Researcher: The target is a bacterial four helix bundle protein: MLEVVEDRKALSFEDLEVWQKSFAASIVVHKQSLLFPKMEQYALADQIRRASKSICANIAEGFVKQRMSRAEFKRFLSMALGSANEMLVWLKYCLELKYIDDDLCQSLASEYSSICKMLNVLHTKA

The starting nanobody, numbered sequentially along the chain, is: EVQLVESGGGLVQAGGSLRLSCVASGIIKENSVLAWYRQPPGNERDWVATIGGGRAGYADSVKGRFTVSRDNAKNTLYLQMNSLEPEDTATYYCWDFNRAIWGQGTLVTVSS

The two are predicted to dock like this:
């Protein structure tokens, strides 16, 4: 007879609010970037897809590594914060080049500003 | 303004048990990711256990002896510590990953 052991469930970075917010934003960015001009698919569109997903990946890796080192947690949060700030720059280009409208740009910029603040607080306090 | 306050520390004989509490001054949400860390005298703060999303994880050194749990109605995180060893002597802190706050700590001393 097999028993279900509660300890078999692994903790997941998916429970972190900052990860959830970053992931949701990255999906919006990915889908929108597919509408950019073909020339941009190897340029700005590629850049924003990479930067937005790098935030999520770095948060996840930091969460796993915090079990062994708080310094490693902070290091990965710093890299995620860098990518989040990068997104703020790319969104300005997307707006100026008319690849996204003003409402979407304001929404995404607000989300990435919030992500930056959350990452900075975690980095400072951890 | 959320604060975390640990309690329940004290002096206990090896092999004994203690239950630590961490009370939040604000609401602990169901999706909160909460953890216990400990700092042995003269050492760095080490991870002990984390609870979130109905799941829990433990450091190898405490697995099978410690159990983390929470009571959201009381905004309280618990650490049940059994079969205590002198190496468990430390100041125990609670941490909220989502709010990025530490408690002030509660001292546990395990005598041989």
């Amino acid at each position: 007879m097999l028993e279900v052991v509660e300890d078999r469930k692994a903790l997941s970075f998916e429970d972190l609010e900052v990860w959830q917010k970053s992931f949701a934003a990255s999906i919006v960015v990915h889908k929108q970037s597919l509408l950019f001009p073909k020339m941009e698919q190897y340029a700005l569109a590629d850049q924003i897809r990479r930067a937005s997903k790098s935030i999520c990946a770095n948060i996840a890796e930091g969460f796993v590594k915090q079990r062994m080192s708080r310094a490693e947690f902070k290091r990965f949060l710093s890299m995620a914060l860098g990518s989040a700030n990068e997104m703020l720059v790319w969104l300005k280009y997307c707006l100026e080049l008319k690849y996204i409208d003003d409402d979407l740009c304001q929404s995404l910029a607000s989300e990435y500003s919030s992500i930056c603040k959350m990452l900075n607080v975690l980095h400072t306090k951890a | 303004e959320v604060q975390l306050v640990e309690s329940g520390g004290g002096l206990v004989q090896a092999g004994g048990s203690l239950r630590l509490s961490c009370v939040a001054s604000g609401i602990i949400k169901e999706n909160s990711v909460l953890a216990w860390y400990r700092q042995p005298p003269g050492n760095e703060r080490d991870w002990v256990a984390t609870i979130g999303g109905g799941r829990a994880g433990y450091a190898d050194s405490v697995k099978g002896r410690f159990t983390v749990s929470r009571d959201n109605a009381k905004n309280t995180l618990y650490l049940q510590m059994n079969s205590l060893e002198p190496e468990d002597t430390a100041t125990y802190y609670c941490w909220d990953f989502n709010r990025a706050i530490w408690g002030q700590g509660t001292l546990v001393t395990v005598s041989s």

Modeller: Every structure and every effect on binding here comes from computation, not experiment.

Researcher: Asn98, in the binder's CDR3, rests against the target's Glu17 and hydrogen-bonds to its backbone. Is the N98V variant predicted to bind more strongly?

Modeller: No, it is predicted to bind far more weakly, and no reliable pose emerges. Valine's side chain cannot hydrogen-bond, so losing that backbone link is a plausible cause. The starting design remains the parent sequence.

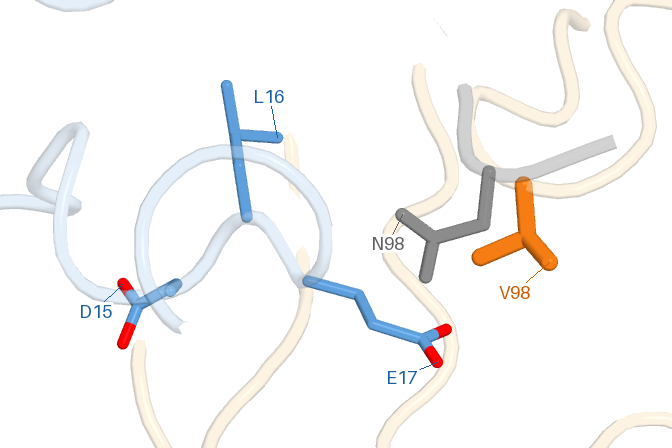
N98V near the target's Asp15, Leu16 and Glu17, with the old side chain gray, the new one orange and target residues blue. Each close-up shows one of several predicted models, with close polar atoms joined by dashes; a bond that most other predictions lack is treated as absent in the text.

Researcher: The binder's Ile51, in CDR2, grazes the target's Leu11, while Trp95 in CDR3 lies against the target's Leu122, Lys125 and Ala126. What do I51F and W95I together do to affinity?

Modeller: They lower predicted affinity sharply, leaving the binder's placement uncertain. Isoleucine probably cannot cover the surface that tryptophan's broad ring does, but the bulkier Phe51 could also contribute.

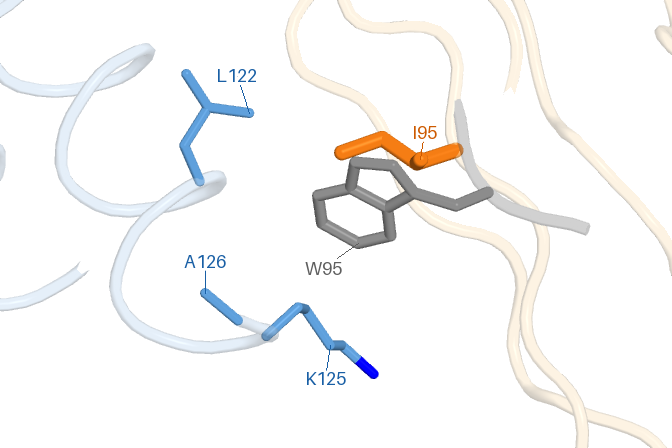
W95I beside the target's Leu122, Lys125 and Ala126.

Researcher: Phe97 in CDR3 nestles among the target's Leu16, Phe63, Gln66 and Phe73. Is F97L something I'd regret ordering?

Modeller: Probably, as predicted binding gets worse. Leucine reaches the same four residues, so the contacts alone don't explain it. A flat ring may fit against the target's two phenylalanines better than a smaller, branched chain.

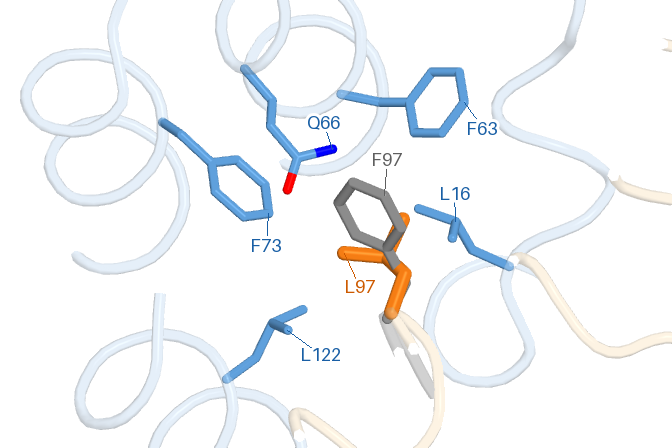
F97L among the target's Leu16, Phe63, Gln66, Phe73 and Leu122.

Researcher: With Phe97 still in that largely hydrophobic pocket, is binding gained or reduced with F97I?

Modeller: Reduced, in the prediction. Isoleucine keeps the target's Leu16, Phe63 and Phe73 but misses Gln66. The binder's Val33 also loses the target's Phe63, and its Tyr37 no longer leans on the target's Arg70. A poorer fit here seems to loosen neighbouring contacts.

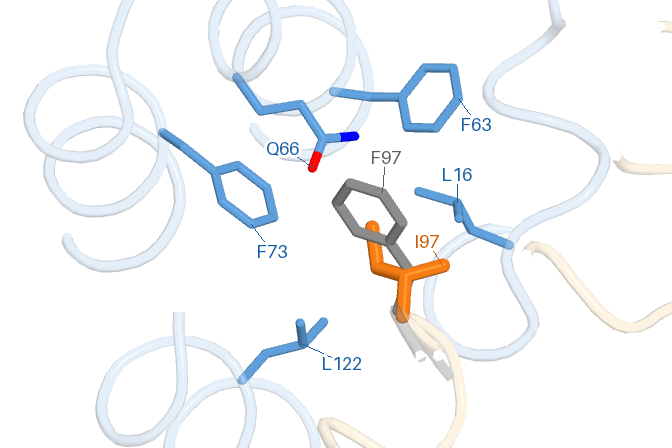
F97I with the target's Leu16, Phe63, Gln66, Phe73 and Leu122.

Researcher: Arg55 in CDR2 touches the target's Lys9 and forms a salt bridge with its Asp15. Is R55I likely to strengthen binding?

Modeller: No, it is predicted to be about neutral. Isoleucine gives up both partners and settles against the target's Ala10 and Leu11, so hydrophobic contact may offset the lost charge pair. The parent sequence keeps arginine.

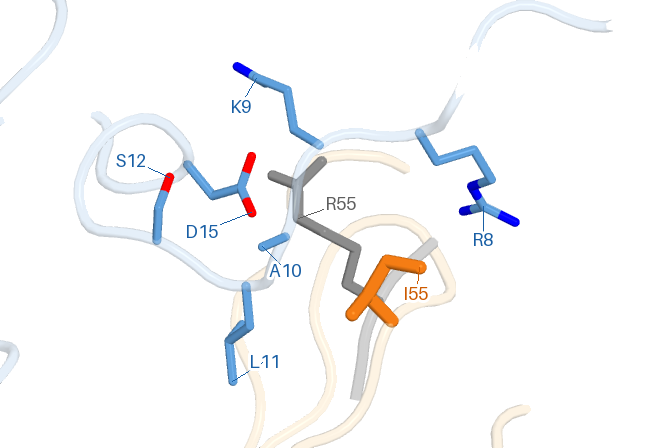
R55I alongside the target's Arg8 to Ser12 and Asp15.

Researcher: Back at the binder's Phe97, between the target's Leu16, Phe63, Gln66 and Phe73, is F97M an improvement over the parent sequence?

Modeller: No, it is a large step backward in predicted binding. Methionine touches all four, so the size of the drop is unexplained. With three non-aromatic replacements falling short, I infer that the pocket prefers a rigid aromatic ring.

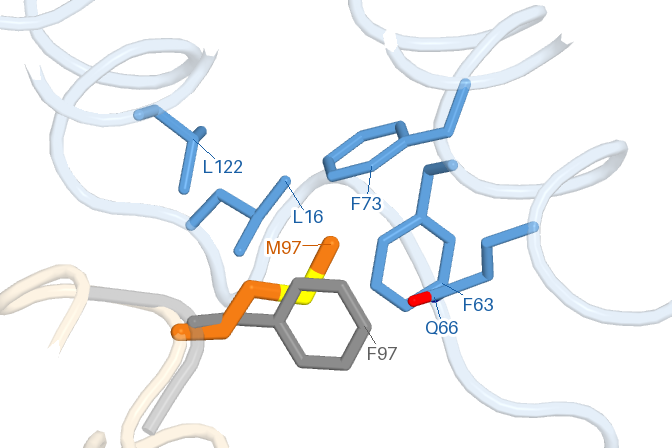
F97M surrounded by the target's Leu16, Phe63, Gln66, Phe73 and Leu122.

Researcher: Asn31 in CDR1 brushes the target's Asp15 and Glu17, and the binder's Trp95 covers the target's Leu122, Lys125 and Ala126. Does the variant with N31H and W95V appear to bind more strongly?

Modeller: No, predicted binding is much weaker, with no dependable arrangement of the complex. Shrinking Trp95 is again a reasonable suspect, though its effect can't be separated from that of N31H.

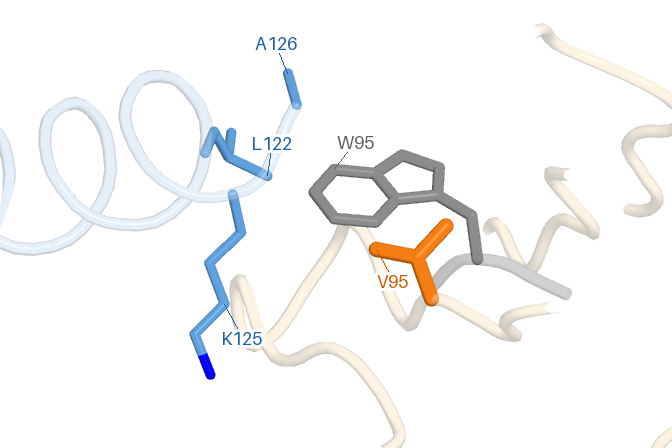
W95V next to the target's Leu122, Lys125 and Ala126.

Researcher: In CDR3, Asn98 holds the backbone of the target's Glu17, and Ala100 sits against the target's Val121, Leu122 and Lys125. What do N98S and A100G do to affinity?

Modeller: Together they lower it greatly in the model. Both new residues only skim their old partners, and the hydrogen bond is gone. Serine may be too short to make it, while glycine removes a methyl group and adds flexibility. This pair alone can't tell us which matters more.

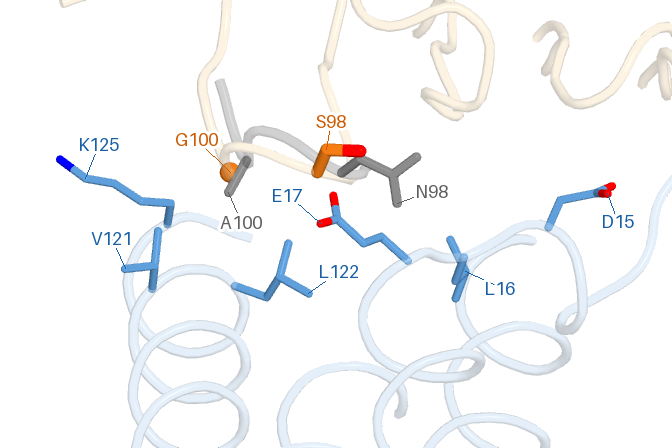
N98S and A100G with the target's Asp15, Leu16, Glu17, Val121, Leu122 and Lys125.

Researcher: Val33 in CDR1 contacts the target's Asp15, Leu16 and Phe63, and the binder's Ala100 faces the target's Val121, Leu122 and Lys125. Would I regret ordering V33N with A100W?

Modeller: Probably, since predicted binding gets far worse and the pose becomes unreliable. Asparagine brings a polar group to a mostly hydrophobic patch, and tryptophan may crowd the target's helix. Either could be responsible.

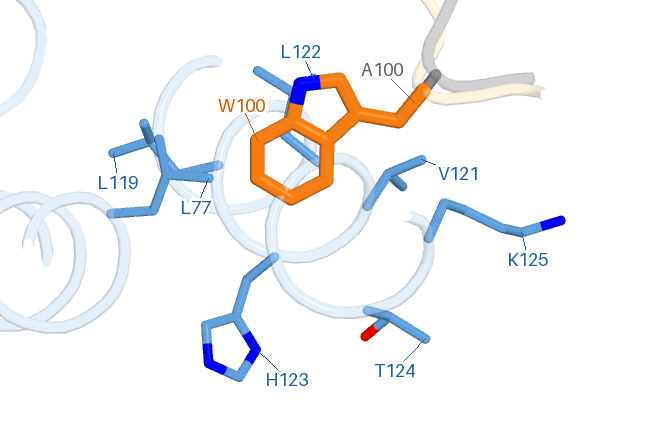
A100W laid onto the parent sequence's pose, near the target's Leu77, Leu119 and Val121 to Lys125.

Researcher: Gly53 in CDR2 makes only glancing contact with the target's Asp15. Is binding gained or reduced with G53V?

Modeller: Gained, according to the prediction. Val53 presses against Asp15 and hydrogen-bonds to it through its own backbone. The binder's Trp47 also picks up the target's Leu11, and its Arg55 picks up the target's Ser12. Valine probably fills a gap and steadies the loop. G53V joins the parent sequence.

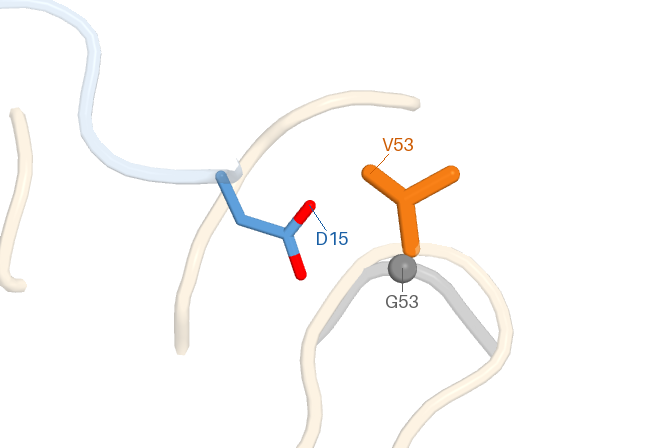
G53V beside the target's Asp15.

Researcher: Lys29 in CDR1 forms a salt bridge with the target's Glu17, and Tyr58 in CDR2 rests on the target's Asp7. Are K29I and Y58S together likely to strengthen binding?

Modeller: Yes, predicted binding improves. Neither new residue keeps a steady contact with the target, so their contacts don't explain the gain, and neither can be credited alone. The old interactions appear dispensable, at least as a pair. Both changes enter the parent sequence alongside G53V.

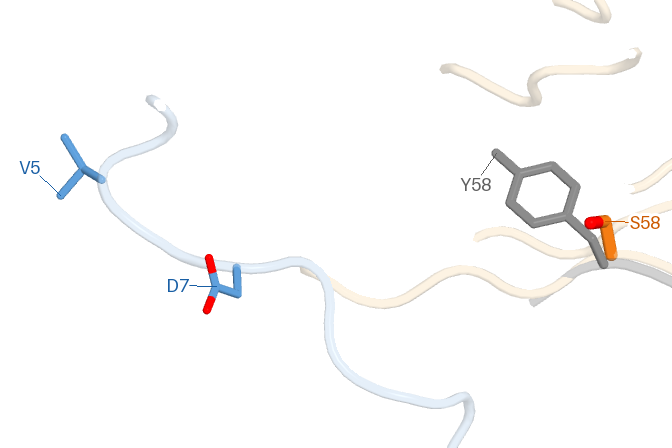
Y58S near the target's Val5 and Asp7.

Researcher: The binder's Ala100 still lies against the target's Val121, Leu122 and Lys125. Is A100G alone an improvement over the new parent sequence?

Modeller: No, it is predicted to be on par, and alanine stays. Glycine hardly reaches those three residues, while the binder's Arg55 gains a hydrogen bond to the backbone of the target's Ala10. The methyl group seems to matter little. That points to N98S as the costlier half of the earlier pair, although the parent sequence has changed since.

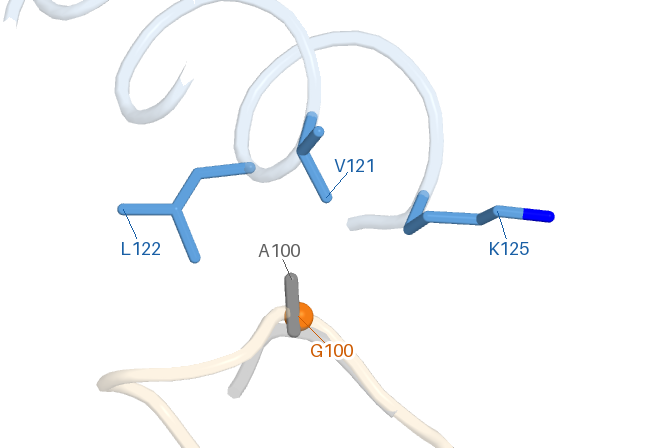
A100G facing the target's Val121, Leu122 and Lys125.

Researcher: The binder's Arg55 now runs along the target's Lys9 to Ser12 and forms salt bridges with its Glu14 and Asp15. Is the R55L variant predicted to bind more strongly?

Modeller: No, it is predicted to bind more weakly. Leucine touches only the target's Arg8 and Leu11, with no salt bridges. The binder's Ala56 shifts its backbone hydrogen bond from the target's Lys9 to Arg8, its Ser58 gains a backbone hydrogen bond with the target's Asp7, and its Trp47 loses Leu11. Isoleucine was tolerated earlier, perhaps because arginine then had fewer partners to lose, though the two replacements also differ in shape.

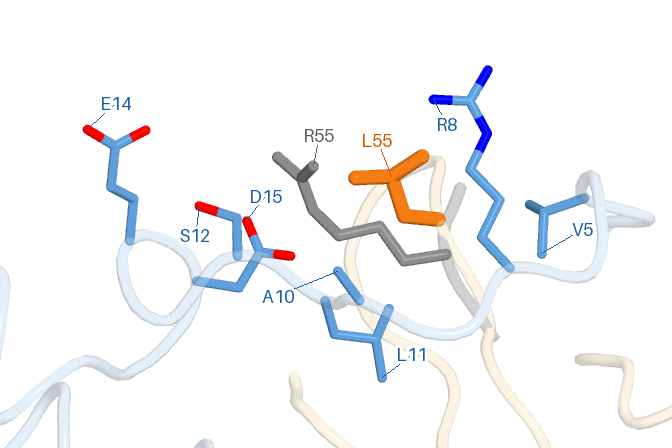
R55L with the target's Val5, Arg8, Ala10, Leu11, Ser12, Glu14 and Asp15.

Researcher: In CDR2, Thr50 leans on the target's Leu11, and Gly52 lightly touches its Leu11 and Asp15. What do T50L and G52L do to affinity?

Modeller: They lower predicted affinity by a lot. Both leucines meet the target's Leu11, with Leu50 also reaching Phe63 and Leu52 reaching Ser12. However, the binder's Trp47 loses Leu11 and its Arg55 loses the target's Lys9. The binder's Arg45 moves its charge away from the target's Arg70, but any relief from repulsion seems insufficient. The combined bulk probably displaces a loop that already fits.

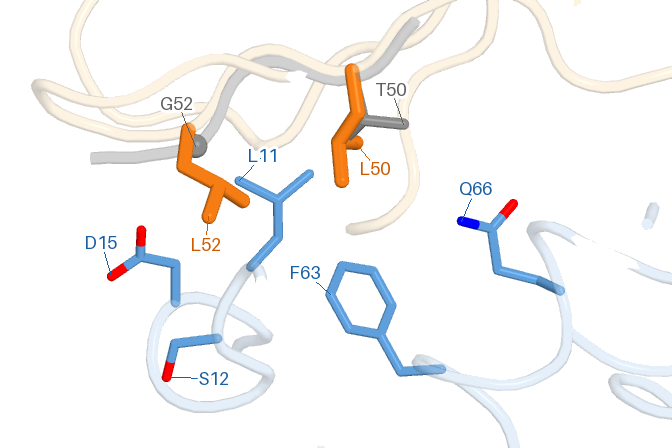
T50L and G52L near the target's Leu11, Ser12, Asp15, Phe63 and Gln66.

Researcher: Ala56 in CDR2 touches the target's Arg8 and pairs backbone to backbone with its Lys9. The binder's Trp95 still covers the target's Leu122, Lys125 and Ala126. Would I regret ordering A56F with W95V?

Modeller: Probably, because predicted binding falls steeply and no trustworthy pose is found. Phenylalanine could disturb the backbone pairing. Every variant lacking Trp95 fares this way, which suggests the ring matters, but each carries a second change.

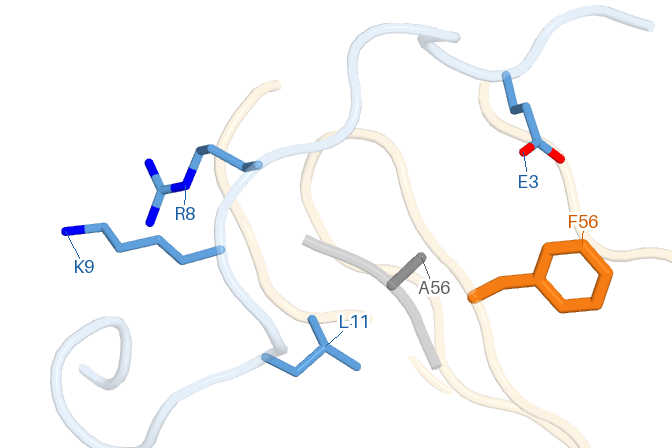
A56F beside the target's Glu3, Arg8, Lys9 and Leu11.

Researcher: The binder's Ile51 now just grazes the target's Arg8. Is binding gained or reduced with I51Y?

Modeller: Reduced, in the model. Tyrosine only brushes the target's Val5 and Leu11. Elsewhere, the binder's Arg45 trades charge repulsion for a backbone hydrogen bond with the target's Arg70, its Asn98 bonds to the backbone of the target's Asp15, and its Trp102 meets the target's Ala126. Yet the binder's Trp47 loses Leu11 and its Val53 loses the hydrogen bond to Asp15. The ring may unsettle CDR2, so I51F could have contributed to the earlier drop too.

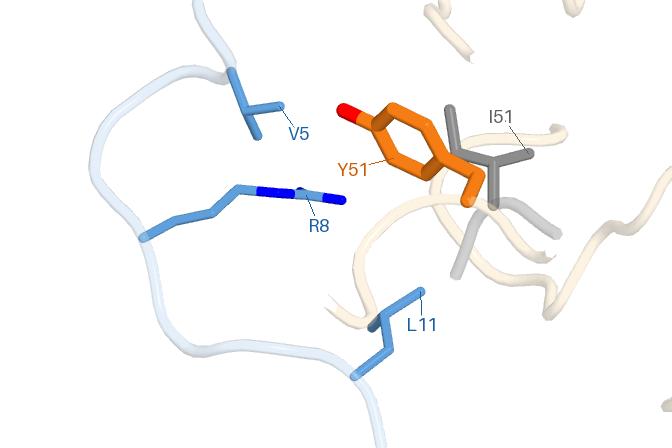
I51Y near the target's Val5, Arg8 and Leu11.

Researcher: Which design comes out best overall?

Modeller: The one carrying K29I, G53V and Y58S. It is predicted to bind far better than the start, with a confidently modelled interface: EVQLVESGGGLVQAGGSLRLSCVASGIIIENSVLAWYRQPPGNERDWVATIGVGRAGSADSVKGRFTVSRDNAKNTLYLQMNSLEPEDTATYYCWDFNRAIWGQGTLVTVSS

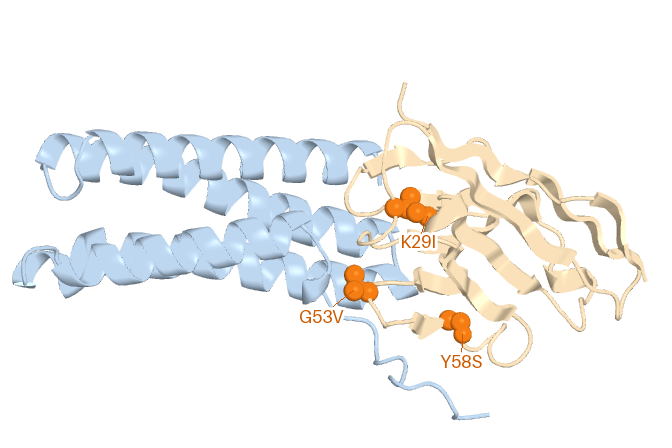
The final complex, with the target pale blue, the binder pale orange and side chains that differ from the start as orange spheres.

Researcher: What does this target want from a binder?

Modeller: The predictions favor an aromatic ring at binder position 97, against the target's Leu16, Phe63 and Phe73, and asparagine at 98 to bond with the backbone of the target's Glu17. Less certainly, they favor a broad tryptophan at 95, over the target's Leu122, Lys125 and Ala126, and a hydrophobic valine at 33. Binder position 100 can be alanine or glycine.

In CDR2, they favor valine at 53 against the target's Asp15, arginine at 55 for the target's Glu14 and Asp15, and keeping the backbone pairing of binder positions 54 and 56 with the target's Lys9. The framework's Tyr37, Trp47 and Trp102 add contacts but are untested.

They disfavor non-aromatic side chains at 97, losing the hydrogen bond at 98, tyrosine at 51, and enlarging 50 and 52 together. Extra bulk that adds contacts while displacing the existing CDR2 fit is best avoided.